# Reshaping a nanobody against a TfoX/Sxy family protein

The target was a TfoX/Sxy family protein from Flavobacterium frigidarium.

Target sequence: MPYNELLSIRITTILLENNCSFKEKKMFGGITFMINDKMCIGAMQDVIMLRVLPEFYDALLEENDVRPMDFIGRITAGFVYIDAEGFKAERQLKRWVAHGLDFA

Starting nanobody, numbered sequentially along the chain: QVQLVESGGGLVQAGGSLRLSCAASGYTSNILATGWFRQAPGKEREGVAAMFSGDGSALYADSVKGRFTISRDKGKNTVYLQMDSLKPEDTATYYCAAKVLVSGRGFEKQWGQGTQVTVSS

Predicted structure:
């Protein structure tokens, strides 16, 4: 049961529904979706890696299933992790994909 | 896990330049980002610059924007920090670090040994 394959299919379906062009890149033991040559969303084994617009970053970090992915502090890092509980429902996953699309 | 080896530190006069290198080996496909931190005596270690391995986008601390440039060598898993217009306050031990996926649990920082940069007035 390769968890990231199923998750990547779910993300692909949503991107196609939005008429979005993308490229897939194998990274981090999963699939990363490149949109407009930017790494925007990744389907990892049990988390989503998501790039978000700066104005939403602090608010998203207040959510229970969202964790920071800062590296050199909070200076324009722009990445969060979404834990599995935060994308079980398709409504939830569509919301995360929308954030990644807004970033792109 | 990855191994990180820094080089390029040294002594330079204010206004001068240095280029630091960080060569990564091991499970480099698990690296999300590679970057530079620095620590001056009596201060906490601080982030300086980072580059994301996916799309090559760069982030900088405000204190070094416009003076430092992070770049990479596509074929060698090597990340560089070009440091221009150096000031005495840039004096520190500079550490390469990588944010690396560990056993599917998340990302952890892994560190190099550090290289000394000393900027004299």
């Amino acid at each position: 049961m390769p968890y990231n394959e199923l998750l990547s299919i779910r993300i692909t379906t949503i991107l196609l529904e939005n008429n979005c062009s993308f490229k897939e890149k194998k990274m981090f033991g999963g699939i990363t979706f490149m949109i407009n040559d930017k790494m925007c969303i990744g389907a990892m084994q049990d988390v989503i890696m998501l790039r978000v617009l700066p104005e939403f970053y602090d608010a998203l970090l207040e959510e229970n299933d969202v964790r920071p992915m800062d590296f050199i502090g909070r200076i324009t890092a722009g990445f969060v992790y979404i834990d599995a509980e935060g994308f079980k429902a398709e409504r939830q996953l569509k919301r995360w994909v929308a954030h990644g699309l807004d970033f792109a | 896990q990855v191994q990180l080896v820094e080089s390029g530190g040294g002594l330079v006069q204010a206004g001068g330049s240095l280029r630091l290198s960080c060569a990564a080996s091991g499970y480099t496909s698990n690296i999300l980002a590679t970057g530079w931190f620095r620590q001056a005596p009596g201060k906490e270690r601080e982030g300086v610059a980072a580059m994301f391995s996916g799309d090559g986008s760069a982030l900088y601390a405000d204190s070094v924007k416009g003076r430092f440039t992070i770049s990479r060598d596509k074929g060698k898993n090597t990340v560089y920090l070009q440091m221009d217009s150096l000031k005495p306050e840039d004096t520190a031990t500079y550490y390469c670090a990588a944010k690396v996926l560990v056993s599917g649990r998340g990302f952890e920082k892994q560190w190099g040994q550090g290289t000394q940069v000393t900027v004299s007035s």

Nothing here was measured: every structure and outcome came from a structure prediction model.

## Positions across the three binding loops

The first design, G54→V + K99→L, was about as likely to bind as the start, by the model. The starting nanobody could not be placed reliably on the target, so there were no earlier contacts to compare. In CDR2, V54 made a backbone hydrogen bond to target K25 and lay against target M27, F28, M34 and M39, while L99 in CDR3 met target M69 and F71. The start remained the running best.

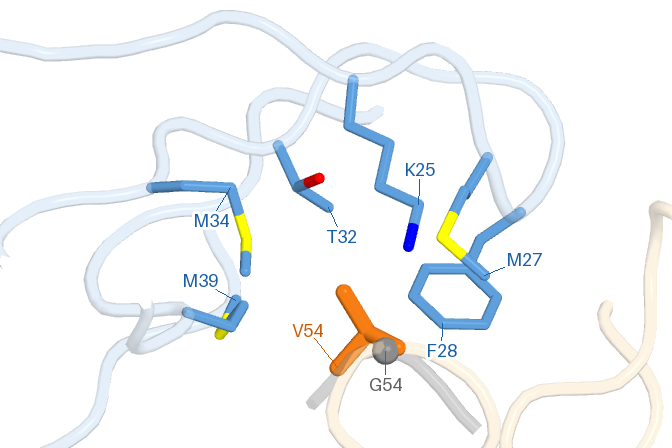
G54→V beside target K25, M27, F28, M34 and M39, with the old side chain gray, the new one orange and target residues blue. Each close-up shows one of several predicted models, with close polar atoms joined by dashes; the discussion ignores those that don't recur across predictions.

A33→Q, in CDR1, gave a better predicted binder and became the running best. The glutamine rested against target F71 and hydrogen-bonded to target T76. Its longer, polar side chain can make a directional bond that alanine's cannot, which may have helped settle the nanobody in one orientation.

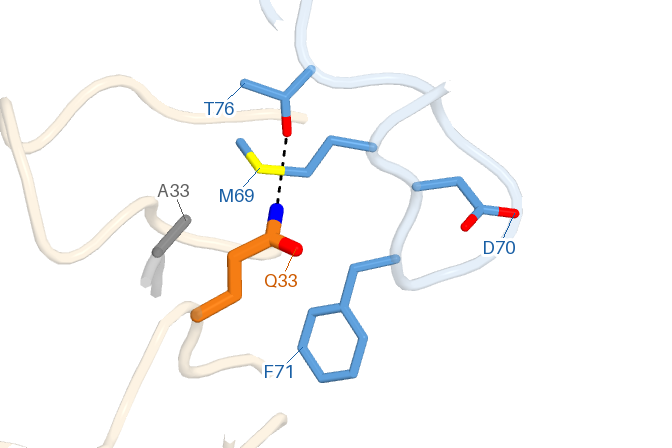
A33→Q with target M69, D70, F71 and T76.

## CDR1 and CDR3

L32→F + K109→Q was predicted to be damaging, and the model lost its clear placement of the binder. L32 had sat among target F28, M69 and Y81, and K109 had leaned on target F71. A rigid ring may have fitted the leucine's space poorly, but either replacement could have been responsible.

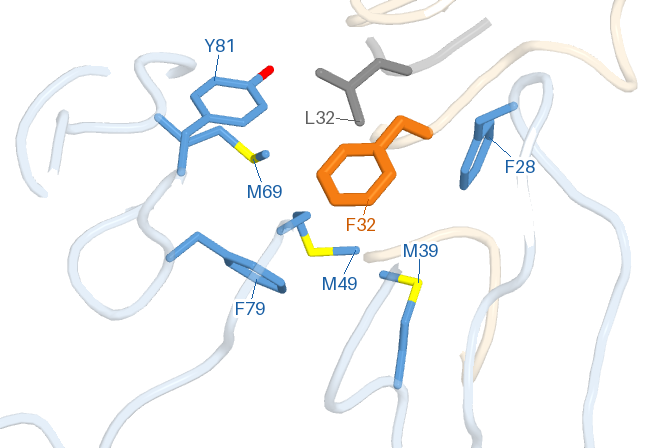
L32→F among target F28, M69, F79 and Y81.

With L101→D in CDR3, the nanobody was a poorer predicted binder. The leucine had touched target F28 and M44, whereas the aspartate version had no dependable docking position. Putting a charge against these nonpolar side chains was probably costly.

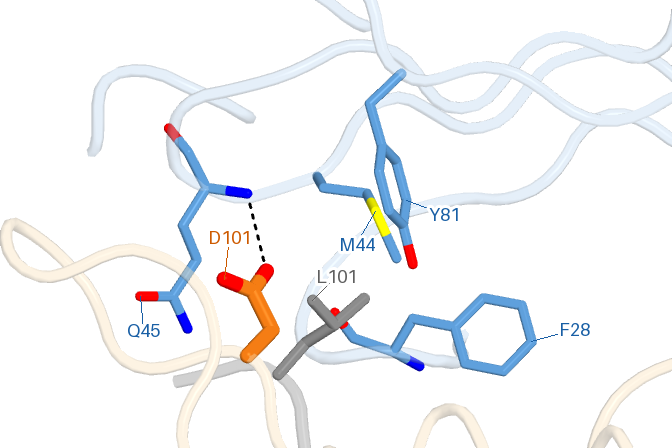
L101→D near target F28, M44, Q45 and Y81.

G106→Y, further along CDR3, was predicted to be tolerated. Neither glycine nor tyrosine kept a consistent contact with the target, which probably explains why so much extra bulk mattered so little. The running best still carried only A33→Q.

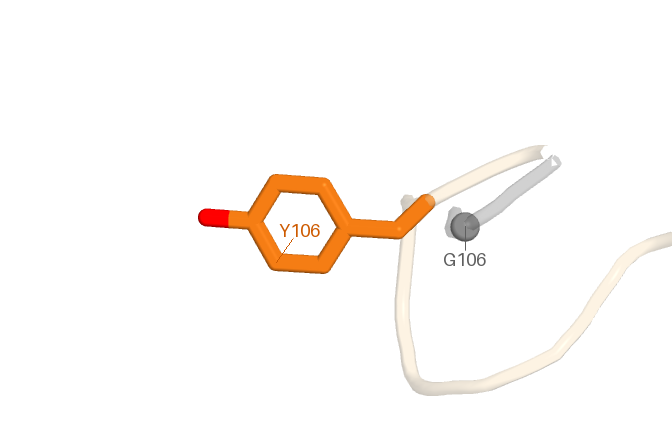
G106→Y, with no target residue near enough to be drawn.

## CDR2 and its neighboring loops

F52→I + K99→L + S103→N made binding more likely, by the model, and all three replacements were carried forward. F52 had contacted target F28, M39, M69 and F79; the smaller I52 met target T76 and F79. L99 kept the lysine's contact with target F71 but gave up a salt bridge and a hydrogen bond to target D70. Position 103 went from grazing target Q45 to having no regular partner.

The binder also shifted. Its A24 and I31 reached target F28, its S29 lost a backbone hydrogen bond to that residue, and its L32 moved from target F28 and M69 to M44. The gain may have come from this overall reseating, and no single replacement can be credited.

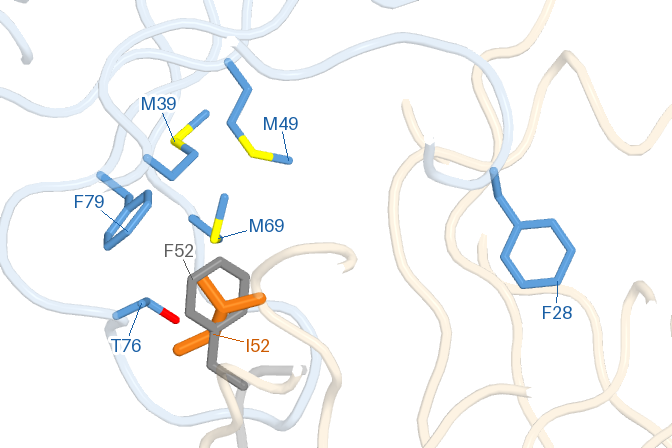
F52→I with target F28, M39, M69, T76 and F79.

L32→F + D55→N + L99→V produced a far poorer predicted binder, whose position on the target was uncertain. In the running best, L32 had contacted target M44 and Y81, D55 target M34, and L99 target F71. Crowding at 32, a lost charge at 55 or a shorter reach at 99 could each have contributed.

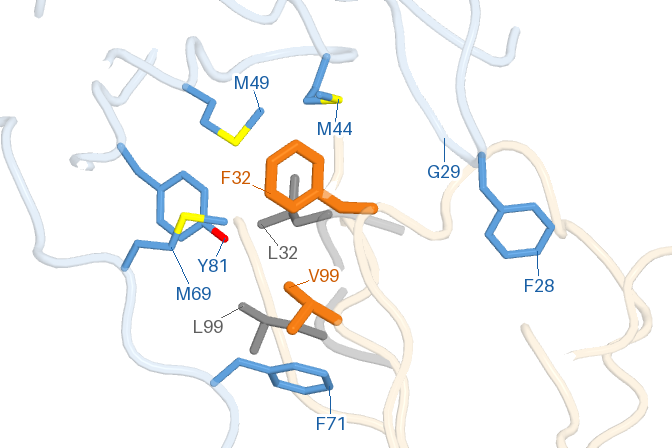
L32→F and L99→V with target F28, M44, M69, F71 and Y81.

The model found S53→R severely damaging. Serine had lain against target M39, but arginine met target F28 instead, and the binder moved. Binder A24 and I31 left target F28, binder L32 swung from target M44 back to F28, and binder S29 regained its backbone bond. The long, charged side chain apparently did not fit the serine's place and undid much of the earlier shift.

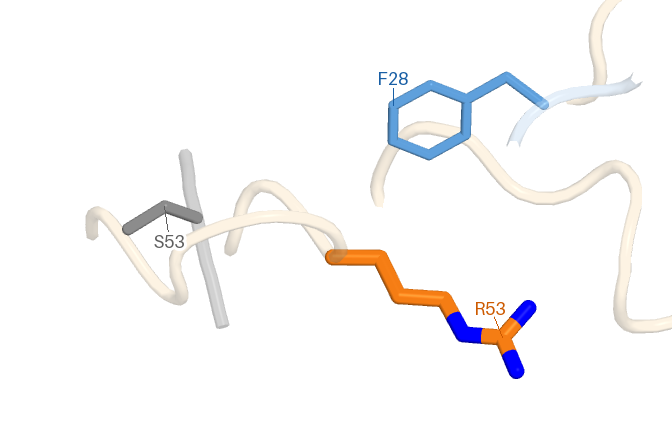
S53→R beside target F28, with the old binder laid onto the new pose.

After I52→S, binding was far less likely, by the model. Isoleucine had covered target T76 and F79, and with serine no convincing complex formed. A small polar group probably could not supply the nonpolar surface that both isoleucine and phenylalanine had offered here.

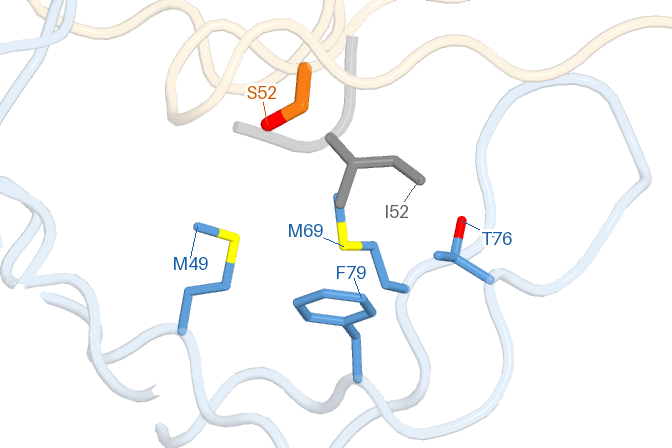
I52→S near target M49, M69, T76 and F79.

## Binder position 34 and CDR3

T34→A + F107→W was predicted to be highly damaging. Both positions kept their partners: target F28 for residue 34, and target V47, R67 and Y81 for residue 107. Elsewhere, binder A50 gained target F71, while binder A24 lost target F28 and binder L32 lost target Y81. These modest changes did not readily explain so large a drop.

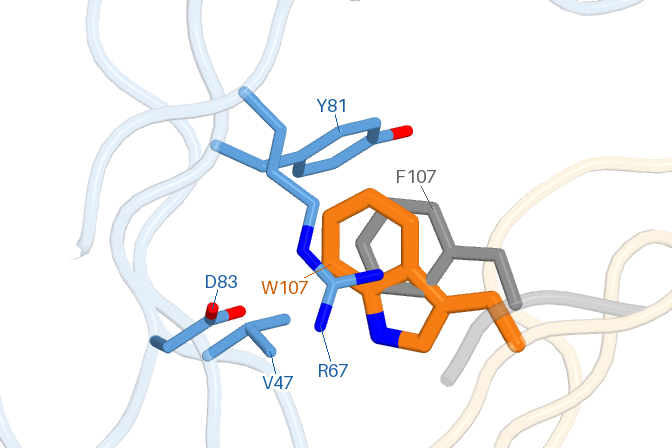
F107→W with target V47, R67, Y81 and D83.

T34→M + G106→Y yielded a better predicted binder, and both replacements joined the running best. Like threonine, M34 touched target F28, whereas Y106 held no lasting contact where glycine had brushed target R67. Binder M51 now met target F28 as binder A24 and N77 left it, and binder A50 reached target F71.

Methionine's flexible, nonpolar chain suits an aromatic neighbor, and G106→Y had been neutral in an earlier background. That made M34 the likelier contributor, although it was never tested alone.

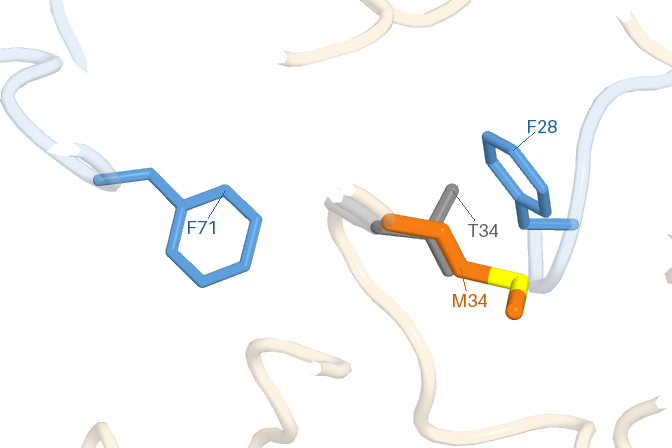
T34→M with target F28 and F71.

## Around target Y81, V47 and M27

Q33→A + S53→T + G54→V left the nanobody much less likely to bind, by the model. Q33 had been contacting target M69 and F71 and hydrogen-bonding to target Y81; alanine kept only F71. T53 lost the serine's faint contacts with target M27 and M39, while V54 pressed against target K25, T32 and M39 and made a backbone hydrogen bond to K25.

The binder slid, gaining hydrogen bonds to target M39 and R51 but losing the hold of its I31 on target F28 and G29. The new bonds evidently did not compensate, though the three replacements could not be separated here.

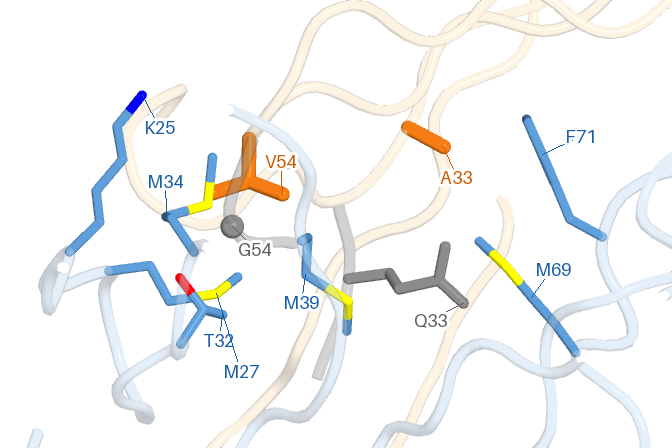
G54→V and Q33→A with target K25, T32, M39, M69 and F71.

L101→D, tried on the current running best, was predicted to be damaging. The leucine now lay against target D46 and V47, so aspartate put one negative charge close to another at D46. Repulsion was a plausible cause, and in both backgrounds the replacement also removed a nonpolar contact.

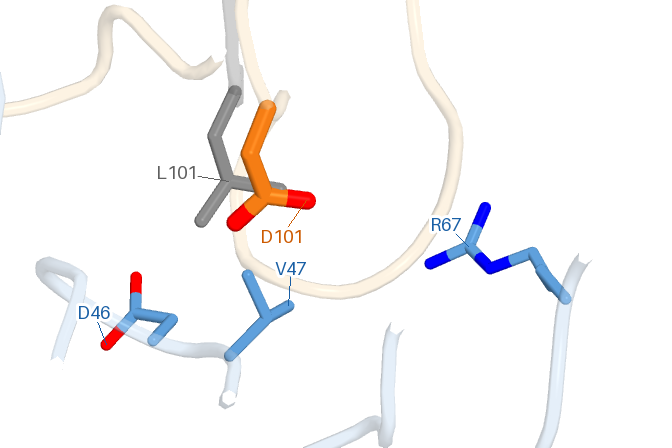
L101→D beside target D46, V47 and R67.

A much poorer predicted binder came from L32→F + M51→F + L59→K. L32 had nestled among target M44, V47 and Y81, M51 had touched target F28, and L59 had met target I72 and R74. Afterward, the model could not settle on a placement. The rings may have been too bulky, and lysine may have been repelled by target R74.

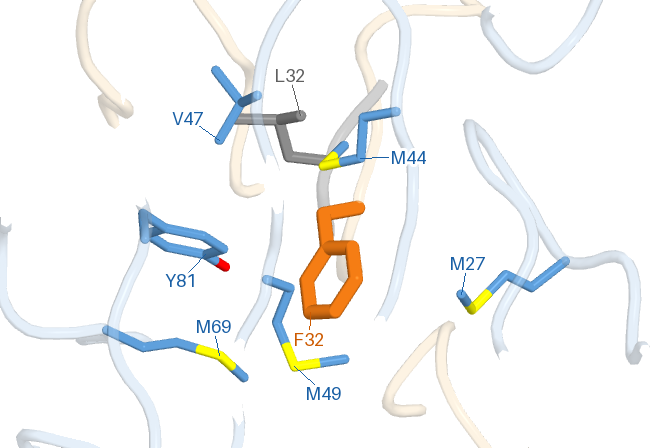
L32→F among target M44, V47, M49, M69 and Y81.

## CDR2 and binder position 99

I52→F + L99→K, which restored two starting residues, made binding less likely, by the model. F52 added target M49 and M69 to the isoleucine's partners, and K99 recovered its salt bridge and hydrogen bond to target D70. However, binder L59 lost target I72 and binder A97 lost target F71. Richer local contacts may have come at the expense of the fit nearby.

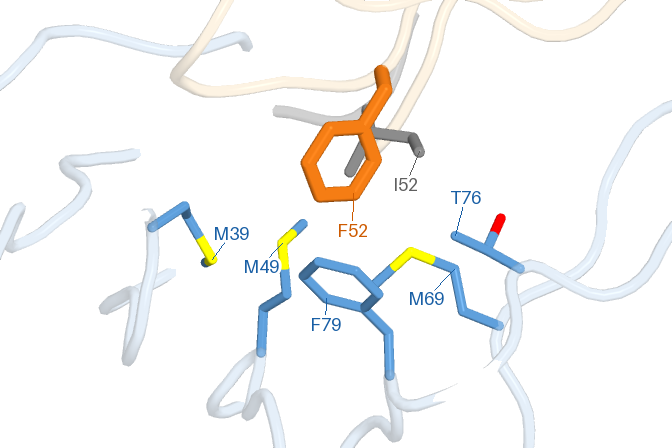
I52→F with target M49, M69, T76 and F79.

On its own, G54→V was predicted to be strongly damaging. Glycine had only skimmed target K25, M27 and T32; valine made fuller contact with K25 and M27, and binder S29 picked up target P2. The contacts did not explain the loss. Perhaps this arrangement needed glycine's small size or backbone freedom, whereas the starting nanobody had no settled fit for valine to disturb.

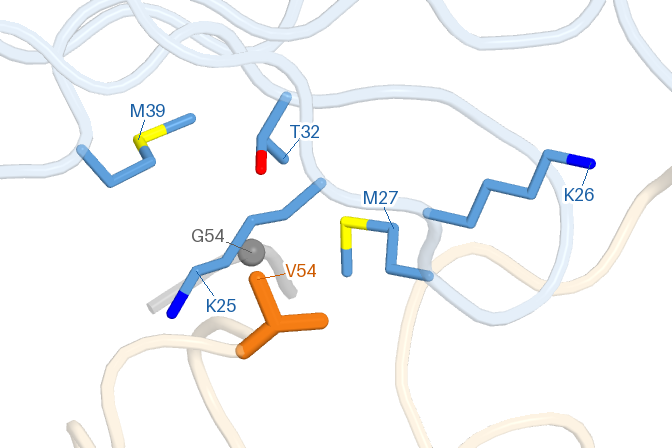
G54→V near target K25, K26, M27, T32 and M39.

## The whole interface

The best design overall carried A33→Q + T34→M + F52→I + K99→L + S103→N + G106→Y. It was a far better predicted binder than the start, although the model was only moderately confident of its interface.

Final sequence: QVQLVESGGGLVQAGGSLRLSCAASGYTSNILQMGWFRQAPGKEREGVAAMISGDGSALYADSVKGRFTISRDKGKNTVYLQMDSLKPEDTATYYCAALVLVNGRYFEKQWGQGTQVTVSS

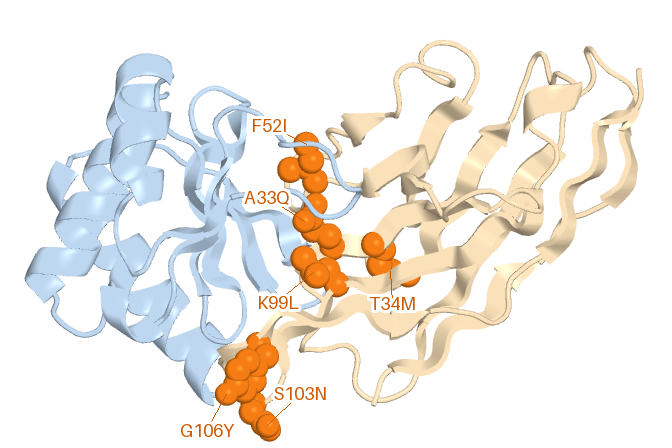
The final complex, with the target pale blue, the binder pale orange and side chains that differ from the start as orange spheres.

The predictions favored a largely nonpolar surface fitted around three aromatic residues of the target. Target F28 was met by binder I31, M34, M51 and V79, and target F71 by binder Q33, F37, A50, A97, L99 and K109. Target Y81 lay against binder L32 and F107 and hydrogen-bonded to binder Q33. Other polar links included a backbone bond from binder I31 to target G29 and a salt bridge from binder D62 to target R74.

Single replacements gave the clearest guidance. In the binder, the model preferred glutamine to alanine at 33, nonpolar side chains at 52 and 101, a small serine at 53 and glycine at 54. Combined replacements pointed more tentatively to leucine at 32 and 99, methionine at 34 and isoleucine over phenylalanine at 52, while positions 103 and 106 made no lasting contact.

The predictions argued against aspartate at 101, serine at 52, arginine at 53 and valine at 54. Phenylalanine at 32 appeared only in poorer predicted binders, though never alone. Above all, they favored preserving the fit around the target's aromatic residues over adding contacts or salt bridges that disturbed it.